Substitutions at the interface of a minibinder and a BolA family protein, round by round

The target is a BolA family transcriptional regulator from Acetobacteraceae, possibly one domain of it: MAENERARRIEAILKEALAPEVVEIHDDSARHAHHAGTRELGGGGETHFNIMVISRRFNGMSRIARHRLVHDLLAQEFSSGLHALSLVLNDKV
The starting binder, a minibinder of 94 residues: MSMEELLDKAKEKLIEIAKKKYPEYKNFDKVEEILSYEDNVVYKIELEENIYLTVTFIADDEEKKVVAIVYFYKNGKVIGPYTEYKFSFEELEQ

Backbone model:
Amino acid sequence: MAENERARRIEAILKEALAPEVVEIHDDSARHAHHAGTRELGGGGETHFNIMVISRRFNGMSRIARHRLVHDLLAQEFSSGLHALSLVLNDKV
Amino acid sequence: MSMEELLDKAKEKLIEIAKKKYPEYKNFDKVEEILSYEDNVVYKIELEENIYLTVTFIADDEEKKVVAIVYFYKNGKVIGPYTEYKFSFEELEQ
Repeated sequence: MAENERARRIEAILKEALAPEVVEIHDDSARHAHHAGTRELGGGGETHFNIMVISRRFNGMSRIARHRLVHDLLAQEFSSGLHALSLVLNDKV
Repeated sequence: MSMEELLDKAKEKLIEIAKKKYPEYKNFDKVEEILSYEDNVVYKIELEENIYLTVTFIADDEEKKVVAIVYFYKNGKVIGPYTEYKFSFEELEQ
């Protein structure tokens, strides 16, 4: 099960750090699979993610502070091939 | 000014900053939107073959600013930590 390995790591990181009520992770890399750089970065997958997180731990945090937190949590993924991350980060449904 | 217009102005300002920060590169015209989800937008700015920036723009209507999170890539690998730039709505509306 080598496919979706980054998505599983991201999910585990977010669950541990944020204890979310909801986490949805969508790999959007297929829209960019023809790009030569994408092929070099891991065979055309797991480089572009849309992520939604609902967590009460975001309560009291500004929108920008929430984004900064997630980018910091995923720093190792950016170092190893994550290219683009787009986030919806809410403290309640 | 609409949120979309503010983000477009922030993109223009970011490119001006990038020209100054990376003066060894001459072309900043290869700008591609590579991800969009709700009110996040991510651009790739290709500086040279296999050398590029990714820029995530985040608008905060409560704090009245746009933040850009920038990663520098060389040969598919991120180089160093991300850089953050902030643009107040007032600055963008000038």

Everything below is computed, structures and outcomes alike: a structure prediction model's scoring of the interface, not a laboratory assay, settles each verdict.

Round 1. The substitutions are Ile58→Met and Tyr71→Met, on neighboring central strands, and Tyr82→Val, in a loop. The triple variant's binding to the target is predicted to fall far short of the running best, here the starting design, which stays. In that design, Ile58 rests against the target's Arg63 and His67, Tyr71 hydrogen-bonds to His71 and covers Phe78, and Tyr82 hydrogen-bonds to Asp72. The variant gets no reliable placement, so its contacts cannot be read. Losing two tyrosines that offer both a ring and a hydroxyl may be the cause, but the three changes cannot be separated.

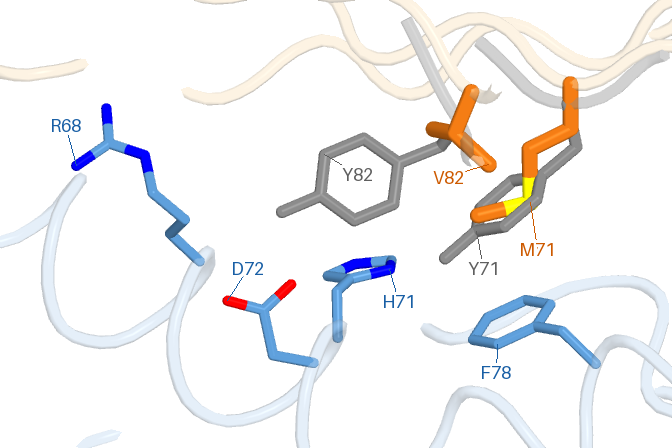
Tyr71→Met and Tyr82→Val laid onto the earlier pose, near the target's Arg68, His71, Asp72 and Phe78, with old side chains gray, new ones orange and target residues blue. These views use one predicted model apiece and draw its polar contacts as dashes; some don't hold up in repeat predictions, and the text doesn't count them.

Round 2. The substitution is Glu32→Gly, on the binder's first strand. It is likely an improvement, by prediction, and Gly32 is carried forward. Glu32 has no lasting contact with the target, and neither does the glycine that replaces it. The contacts therefore don't explain the gain.

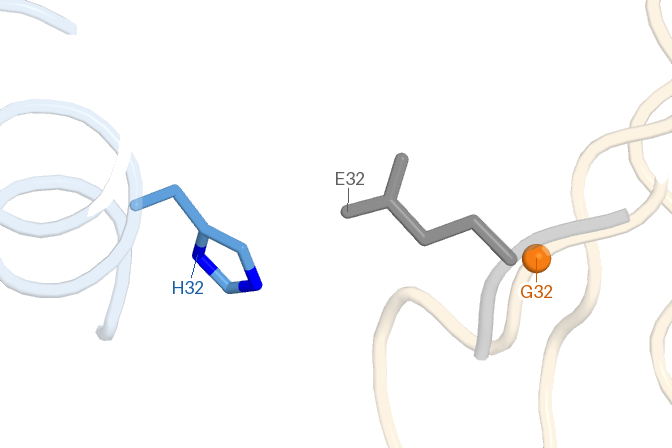
Glu32→Gly, with the target's His32 nearby.

Round 3. The substitution is Tyr71→Asn, tested alone on the fourth strand. It is predicted to render the binder far less potent at binding the target, so Tyr71 stays. The tyrosine hydrogen-bonds to the target's His71 and lies against both His71 and Phe78. With asparagine, the model finds no trustworthy pose. Asparagine is polar but small and has no aromatic ring, so it probably cannot replace the surface that tyrosine offers to Phe78.

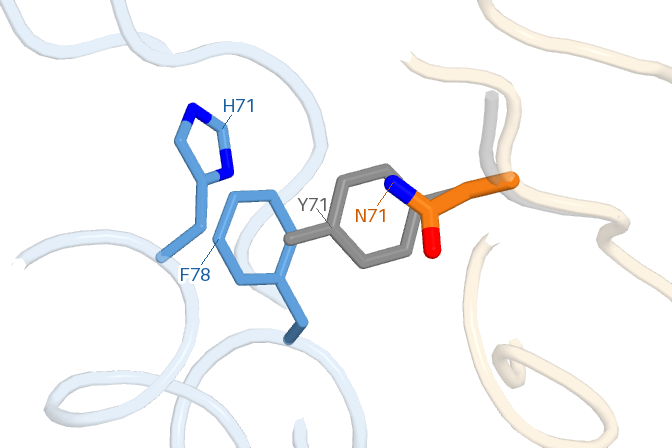
Tyr71→Asn laid onto the earlier pose, beside the target's His71 and Phe78.

Round 4. The substitutions are Val42→Leu, Thr56→Ser and Ile69→Val, on three different strands. With them, the binder is expected to bind far less tightly, and the running best is kept. Val42 only grazes the target's Ala84 and Leu85, Thr56 makes similarly light contact with His71 and Leu85, and Ile69 sits firmly against His71. The changes are modest in size, yet the predicted complex loses its definition. The contacts don't show which substitution is responsible.

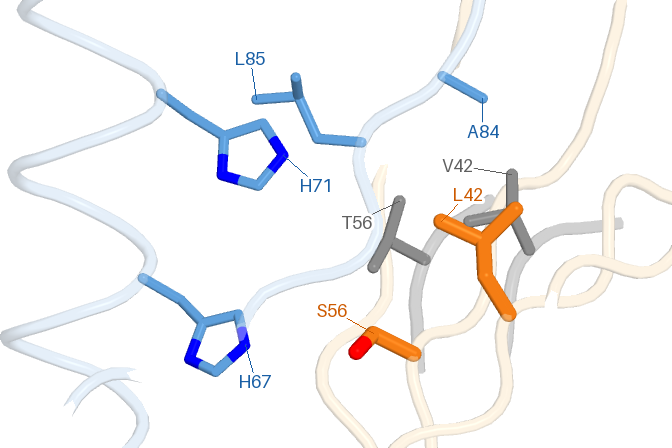
Val42→Leu and Thr56→Ser, near the target's His67, His71, Ala84 and Leu85.

Round 5. The substitutions are Tyr37→Leu, on the first strand, and Ile79→Glu, in a loop. It seems that this variant binds the target far less strongly than the running best, as modelled, so neither change is kept. Tyr37 lies across the target's Asn50, Ile51, Ser86 and Val88, while Ile79 has no steady contact. The new complex cannot be placed with confidence. Leucine's lack of an aromatic ring may matter, though the new charge at position 79 could also contribute.

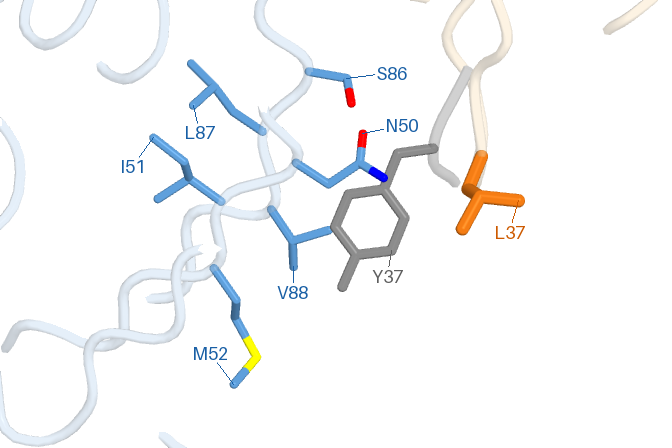
Tyr37→Leu laid onto the earlier pose, among the target's Asn50, Ile51, Met52, Ser86, Leu87 and Val88.

Round 6. The substitutions are Leu35→Met, on the first strand, and Ile69→Val, on the fourth. The variant's binding to the target is predicted to underperform the running best, which remains in place. Leu35 touches the target's Asp28, Ala84, Leu85 and Ser86; Met35 gives up Asp28 but reaches His48, Phe49 and Asn50. Val69 still meets His71, as isoleucine does. More neighbors at position 35 don't bring a better result, and the contact changes don't say why.

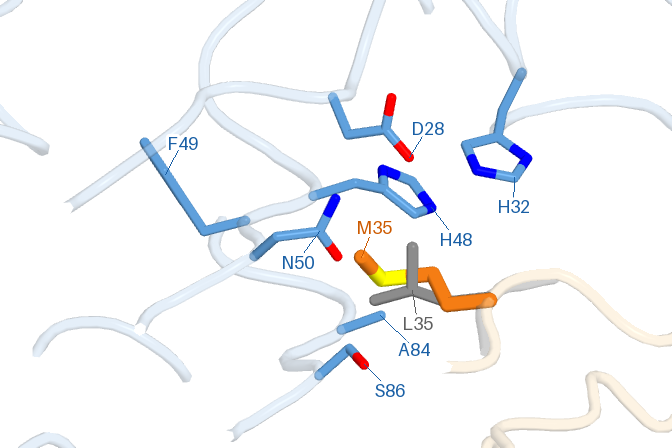
Leu35→Met, near the target's Asp28, His32, His48, Phe49, Asn50, Ala84 and Ser86.

Round 7. The substitution is Asn40→Gln, on the second strand. It is likely a wash, by prediction, and the running best keeps Asn40. Both side chains hydrogen-bond to the backbone of the target's Leu87 and touch Ser86, although glutamine loses the contact with His67. Nearby, Asp39 exchanges its salt bridge with Arg63 for a backbone hydrogen bond to the same residue. The shared amide group probably explains why so little changes overall.

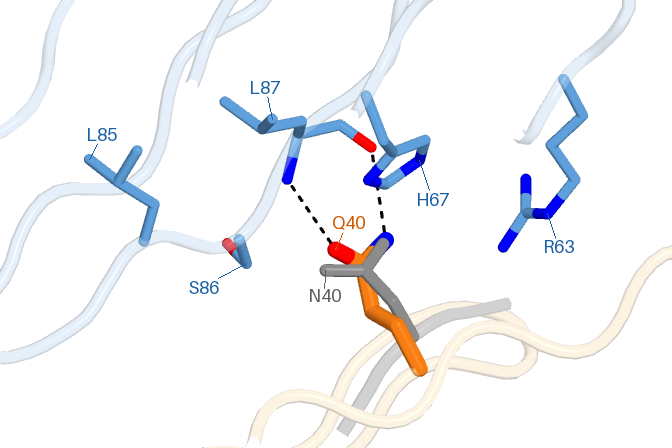
Asn40→Gln, near the target's Arg63, His67, Leu85, Ser86 and Leu87.

Round 8. The substitution is Lys44→Glu, on the second strand. It is predicted to render the binder neither more nor less potent at binding the target, so Lys44 stays for now. The lysine has no steady contact, whereas Glu44 hydrogen-bonds to the backbone of the target's Ala36 and Gly37. Ile34 also gains contact with His35, and Tyr52 with Gly37. These additions are not matched by a better prediction, perhaps because they lie in a flexible loop region.

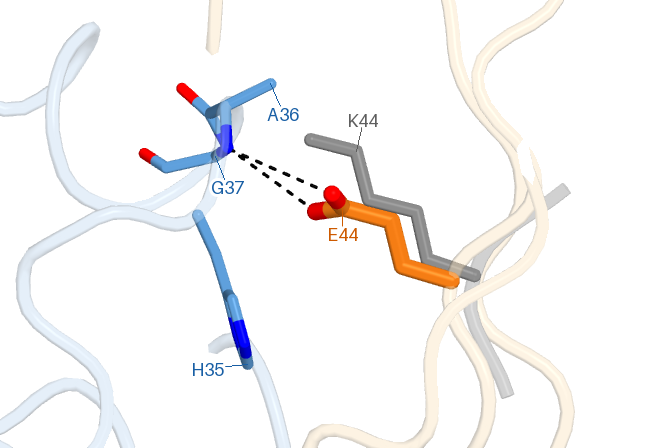
Lys44→Glu, near the target's His35, Ala36 and Gly37.

Round 9. The substitutions are Val67→Asp, on the fourth strand, and Tyr82→Leu, in a loop. With both, the binder is expected to bind less tightly, and the running best is unchanged. Val67 rests on the target's Ile64, but Asp67 merely brushes Arg63. Leu82 loses tyrosine's hydrogen bond to Asp72 and its contact with His71, meeting Arg68 instead. The whole pose shifts. A charged group is a poor match for greasy Ile64, which may be part of the reason.

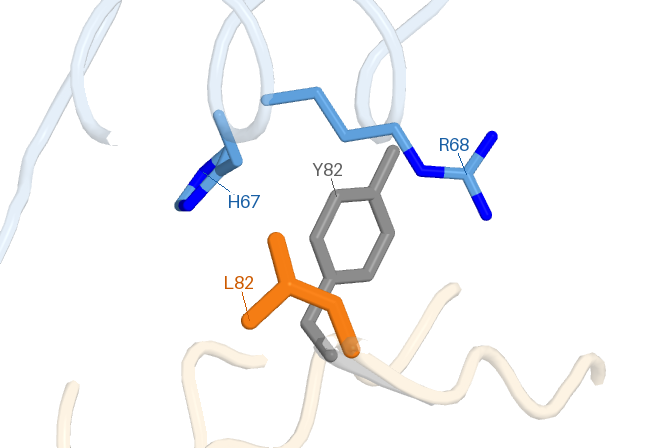
Tyr82→Leu, near the target's His67 and Arg68, with the old binder laid onto the new pose.

Round 10. The substitutions are Val42→Leu, on the second strand, Tyr82→Phe, in a loop, and Glu84→Asp, on the fifth strand. It seems that the triple variant binds the target far less strongly than the running best, as modelled, and it is set aside. Phe82 still covers the target's His71 and Asp72 but, without a hydroxyl, loses the hydrogen bond to Asp72. Asp84 keeps the salt bridge with Arg68. Leu42 settles on Ala84, while Leu35 loses Ala84 and Leu85. The missing hydroxyl may contribute, but the visible losses look small for so large a drop.

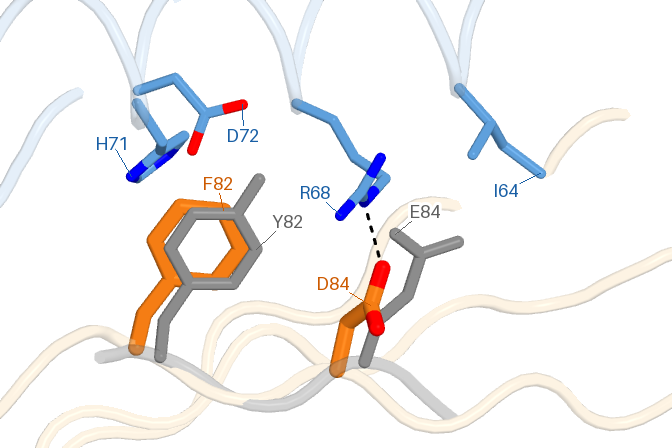
Tyr82→Phe and Glu84→Asp, near the target's Ile64, Arg68, His71 and Asp72.

Round 11. The substitutions are Thr56→Leu, on the third strand, and Glu84→Arg, on the fifth. The variant's binding to the target is predicted to underperform the running best by a wide margin, so both original residues stay. Thr56 has only light contact with the target's His71 and Leu85, while Glu84 forms a salt bridge with Arg68. The variant has no dependable pose. Arginine would set positive charge against positive charge at Arg68, a likely contributor, though the larger Leu56 is not ruled out.

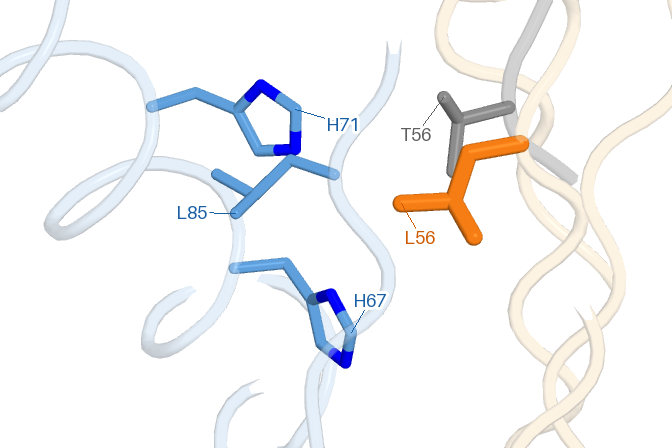
Thr56→Leu, near the target's His67, His71 and Leu85.

Round 12. The substitutions are Glu46→Tyr, on the second strand, and Lys86→Glu, on the fifth. Together they are likely an improvement, by prediction, and both are carried forward. Neither Glu46 nor Tyr46 holds a steady contact. Lys86 sits close to the target's Arg68, where like charges repel, and Glu86 removes that clash without forming a lasting contact of its own. Relief of repulsion is a reasonable explanation, but the pair is not tested apart.

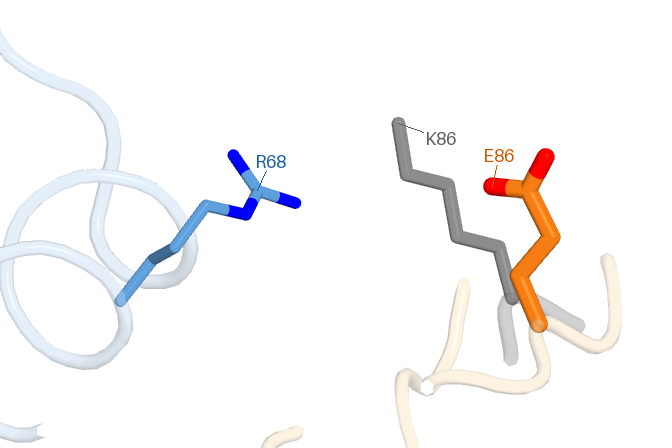
Lys86→Glu, near the target's Arg68.

Round 13. The substitutions are Gly32→Glu, which restores the starting residue on the first strand, and Glu49→Lys, in a loop. The pair is predicted to render the binder less potent at binding the target, so Gly32 and Glu49 stay. Glu32 now brushes the target's His35, and position 49 has no steady contact with either residue. The contacts explain little, although the result agrees with the earlier preference for glycine at position 32.

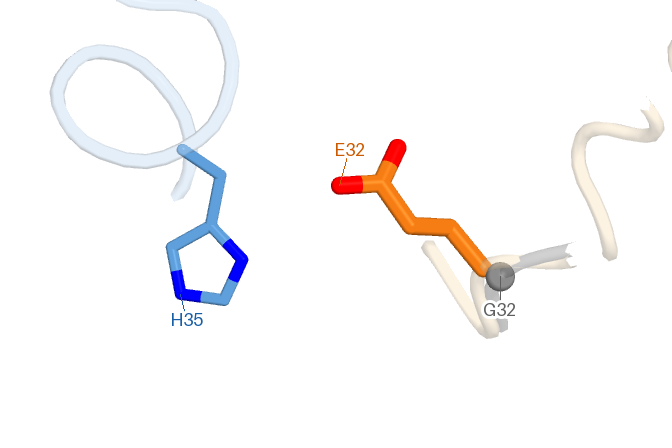
Gly32→Glu, near the target's His35.

Round 14. The substitutions are Tyr37→Ile, on the first strand, and Glu84→Tyr, on the fifth. With them, the binder is expected to bind less tightly, and the running best stands. Ile37 keeps the target's Ser86 and Val88 but loses Asn50 and Leu87. Tyr84 touches Ile64 and Arg68 without the salt bridge that Glu84 makes to Arg68. Asp60 also loses its hydrogen bonds to the backbone of Arg63 and Ile64. The loss of a negative charge facing Arg68 probably hurts, alongside the smaller side chain at position 37.

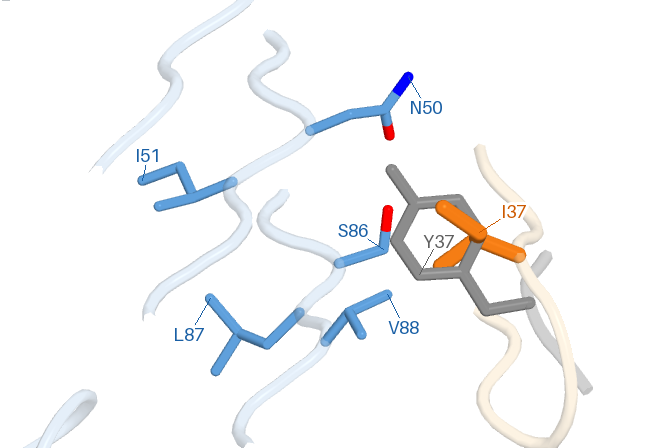
Tyr37→Ile, among the target's Asn50, Ile51, Ser86, Leu87 and Val88.

Round 15. The substitutions are Lys44→Glu, on the second strand, Tyr52→Met, on the third, and Val78→Ala, in a loop. It seems that this variant binds the target more strongly than the running best, as modelled, and all three changes are carried forward. Glu44 hydrogen-bonds to the target's His48. Met52 stays against His83 but gives up tyrosine's hydrogen bond. Ala78 moves from Ser79 to Phe78, with a hydrogen bond between the two backbones. The smaller alanine may allow that closer approach, but the gain belongs to the trio.

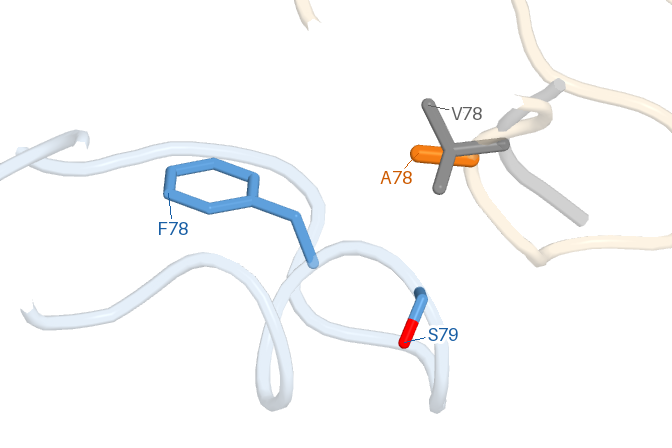
Val78→Ala, near the target's Phe78 and Ser79.

Round 16. The substitution is Glu49→Ile, in a loop. The variant's binding to the target is predicted to parallel the running best, which keeps Glu49. The glutamate has no steady contact, while Ile49 lies against the target's Glu40. A greasy side chain beside a charged one probably offers little, which fits the flat result.

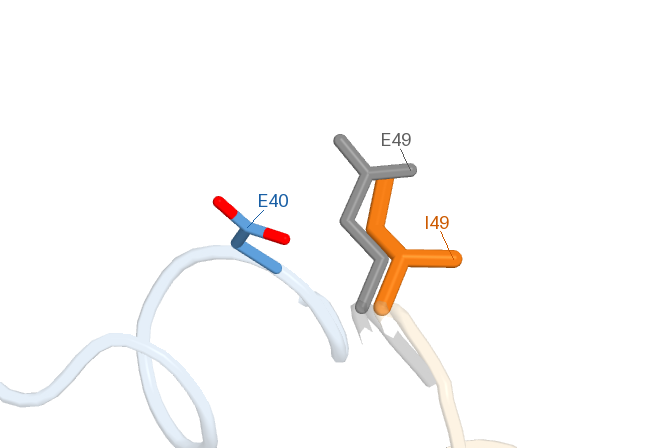
Glu49→Ile, near the target's Glu40.

Round 17. The substitutions are Tyr46→Glu, which restores the starting residue on the second strand, and Glu49→Pro, in a loop. The pair is likely a wash, by prediction, so Tyr46 and Glu49 remain. Glu46 rests on the target's Ala36, and Pro49 lightly touches Ala36 and Gly37. Glu44 also picks up a hydrogen bond to His35. These new contacts bring no predicted advantage, and the contacts don't explain why.

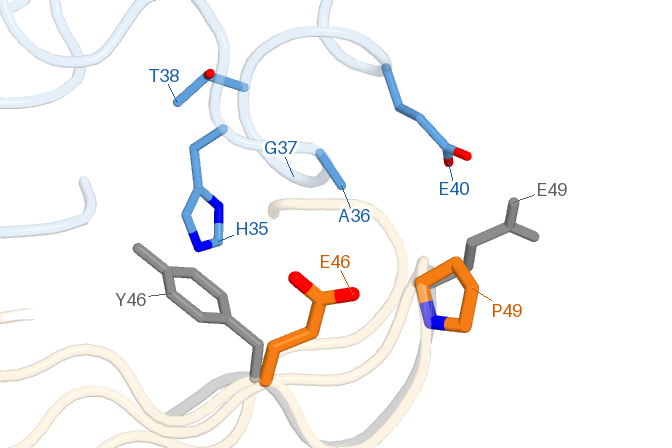
Tyr46→Glu and Glu49→Pro, near the target's His35, Ala36, Gly37, Thr38 and Glu40.

Round 18. The substitutions are Leu35→Ser, on the first strand, and Tyr73→Ile, on the fourth. The pair is predicted to render the binder more potent at binding the target, and both changes are carried forward. Leu35 was resting on the target's Ser86; Ser35 hydrogen-bonds to it instead. Ile73 keeps contact with His83 but loses Leu82 and the tyrosine's hydrogen bonds to the backbone there, while Thr54 gains one to the backbone of His83. A small polar residue plausibly suits Ser86 better than leucine does, though the two changes are not separated.

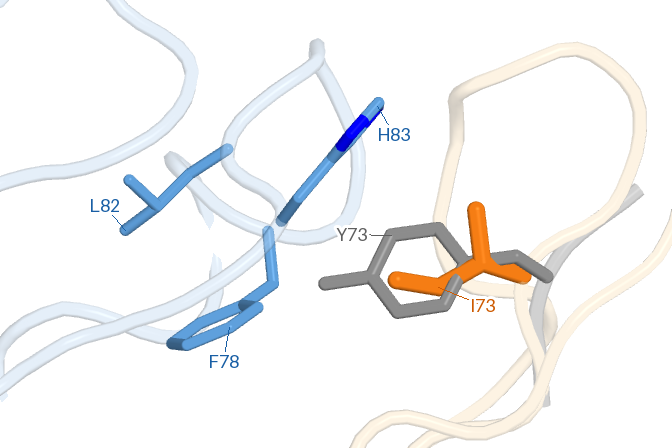
Tyr73→Ile, near the target's Phe78, Leu82 and His83.

Round 19. The substitutions are Ser35→Gln, on the first strand, Asp60→Ser, on the third, and Ile69→Leu, on the fourth. With all three, the binder is expected to bind just as tightly, so the running best is unchanged. Gln35 trades the hydrogen bond to the target's Ser86 for one to Arg31. Ser60 loses aspartate's hydrogen bonds to the backbone of Arg63 and Ile64 but still touches Ile64. Leu69 remains against His71. Gains and losses may offset one another here.

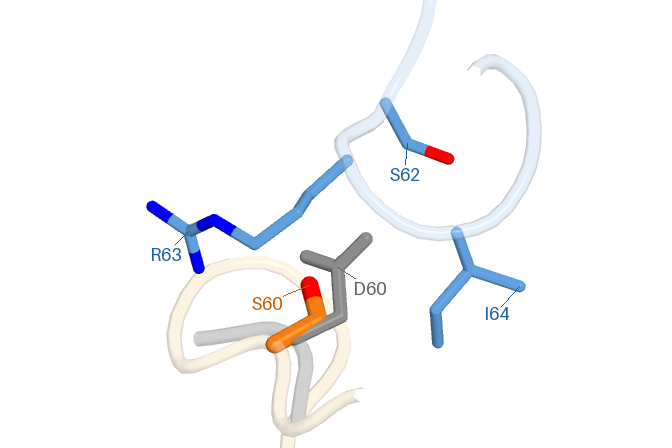
Asp60→Ser, near the target's Ser62, Arg63 and Ile64.

The overall best is the design from round 18, predicted to be far better than the start, with a confidently modelled interface. It carries Gly32, Ser35, Glu44, Tyr46, Met52, Ile73, Ala78 and Glu86: MSMEELLDKAKEKLIEIAKKKYPEYKNFDKVGEISSYEDNVVYEIYLEENIMLTVTFIADDEEKKVVAIVYFIKNGKAIGPYTEYEFSFEELEQ

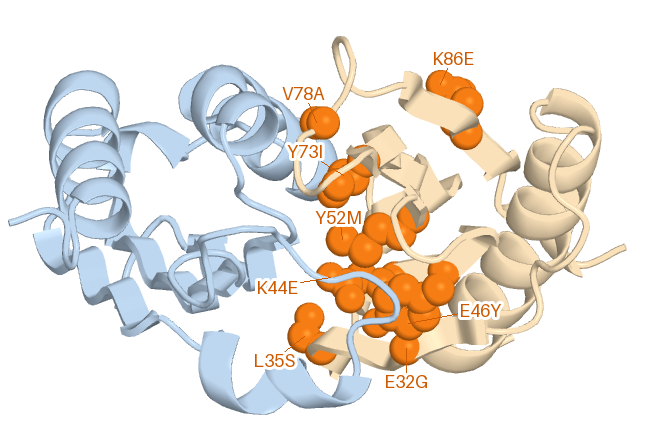
The whole final complex, with the target pale blue, the binder pale orange and the side chains that differ from the start shown as orange spheres.

What this target wants from a binder, as far as the predictions go, begins with an aromatic residue at position 71. Tyr71 meets the target's His71 and Phe78, and asparagine alone is enough to cause a large predicted loss. Tyrosine is also favored at positions 37 and 82, where every replacement tried does worse, but always alongside other changes.

Near the target's Arg68, the predictions favor negative charge. Glu84 supplies a salt bridge, and the variants that replace it all fall behind, again in combinations. Lysine at position 86 is best avoided, though its replacement is tested only together with Tyr46. Beside Ile64, a greasy residue such as Val67 looks safer than aspartate, with the same caution.

Position 32 favors glycine over glutamate, for reasons the contacts leave open. At position 35, serine arrives with a gain, and glutamine appears tolerated in a mixed variant. Some positions are forgiving: Asn40 accepts glutamine, and position 49 accepts isoleucine, with no predicted change. Finally, extra contacts alone are a poor guide, since several variants gain them without any predicted benefit.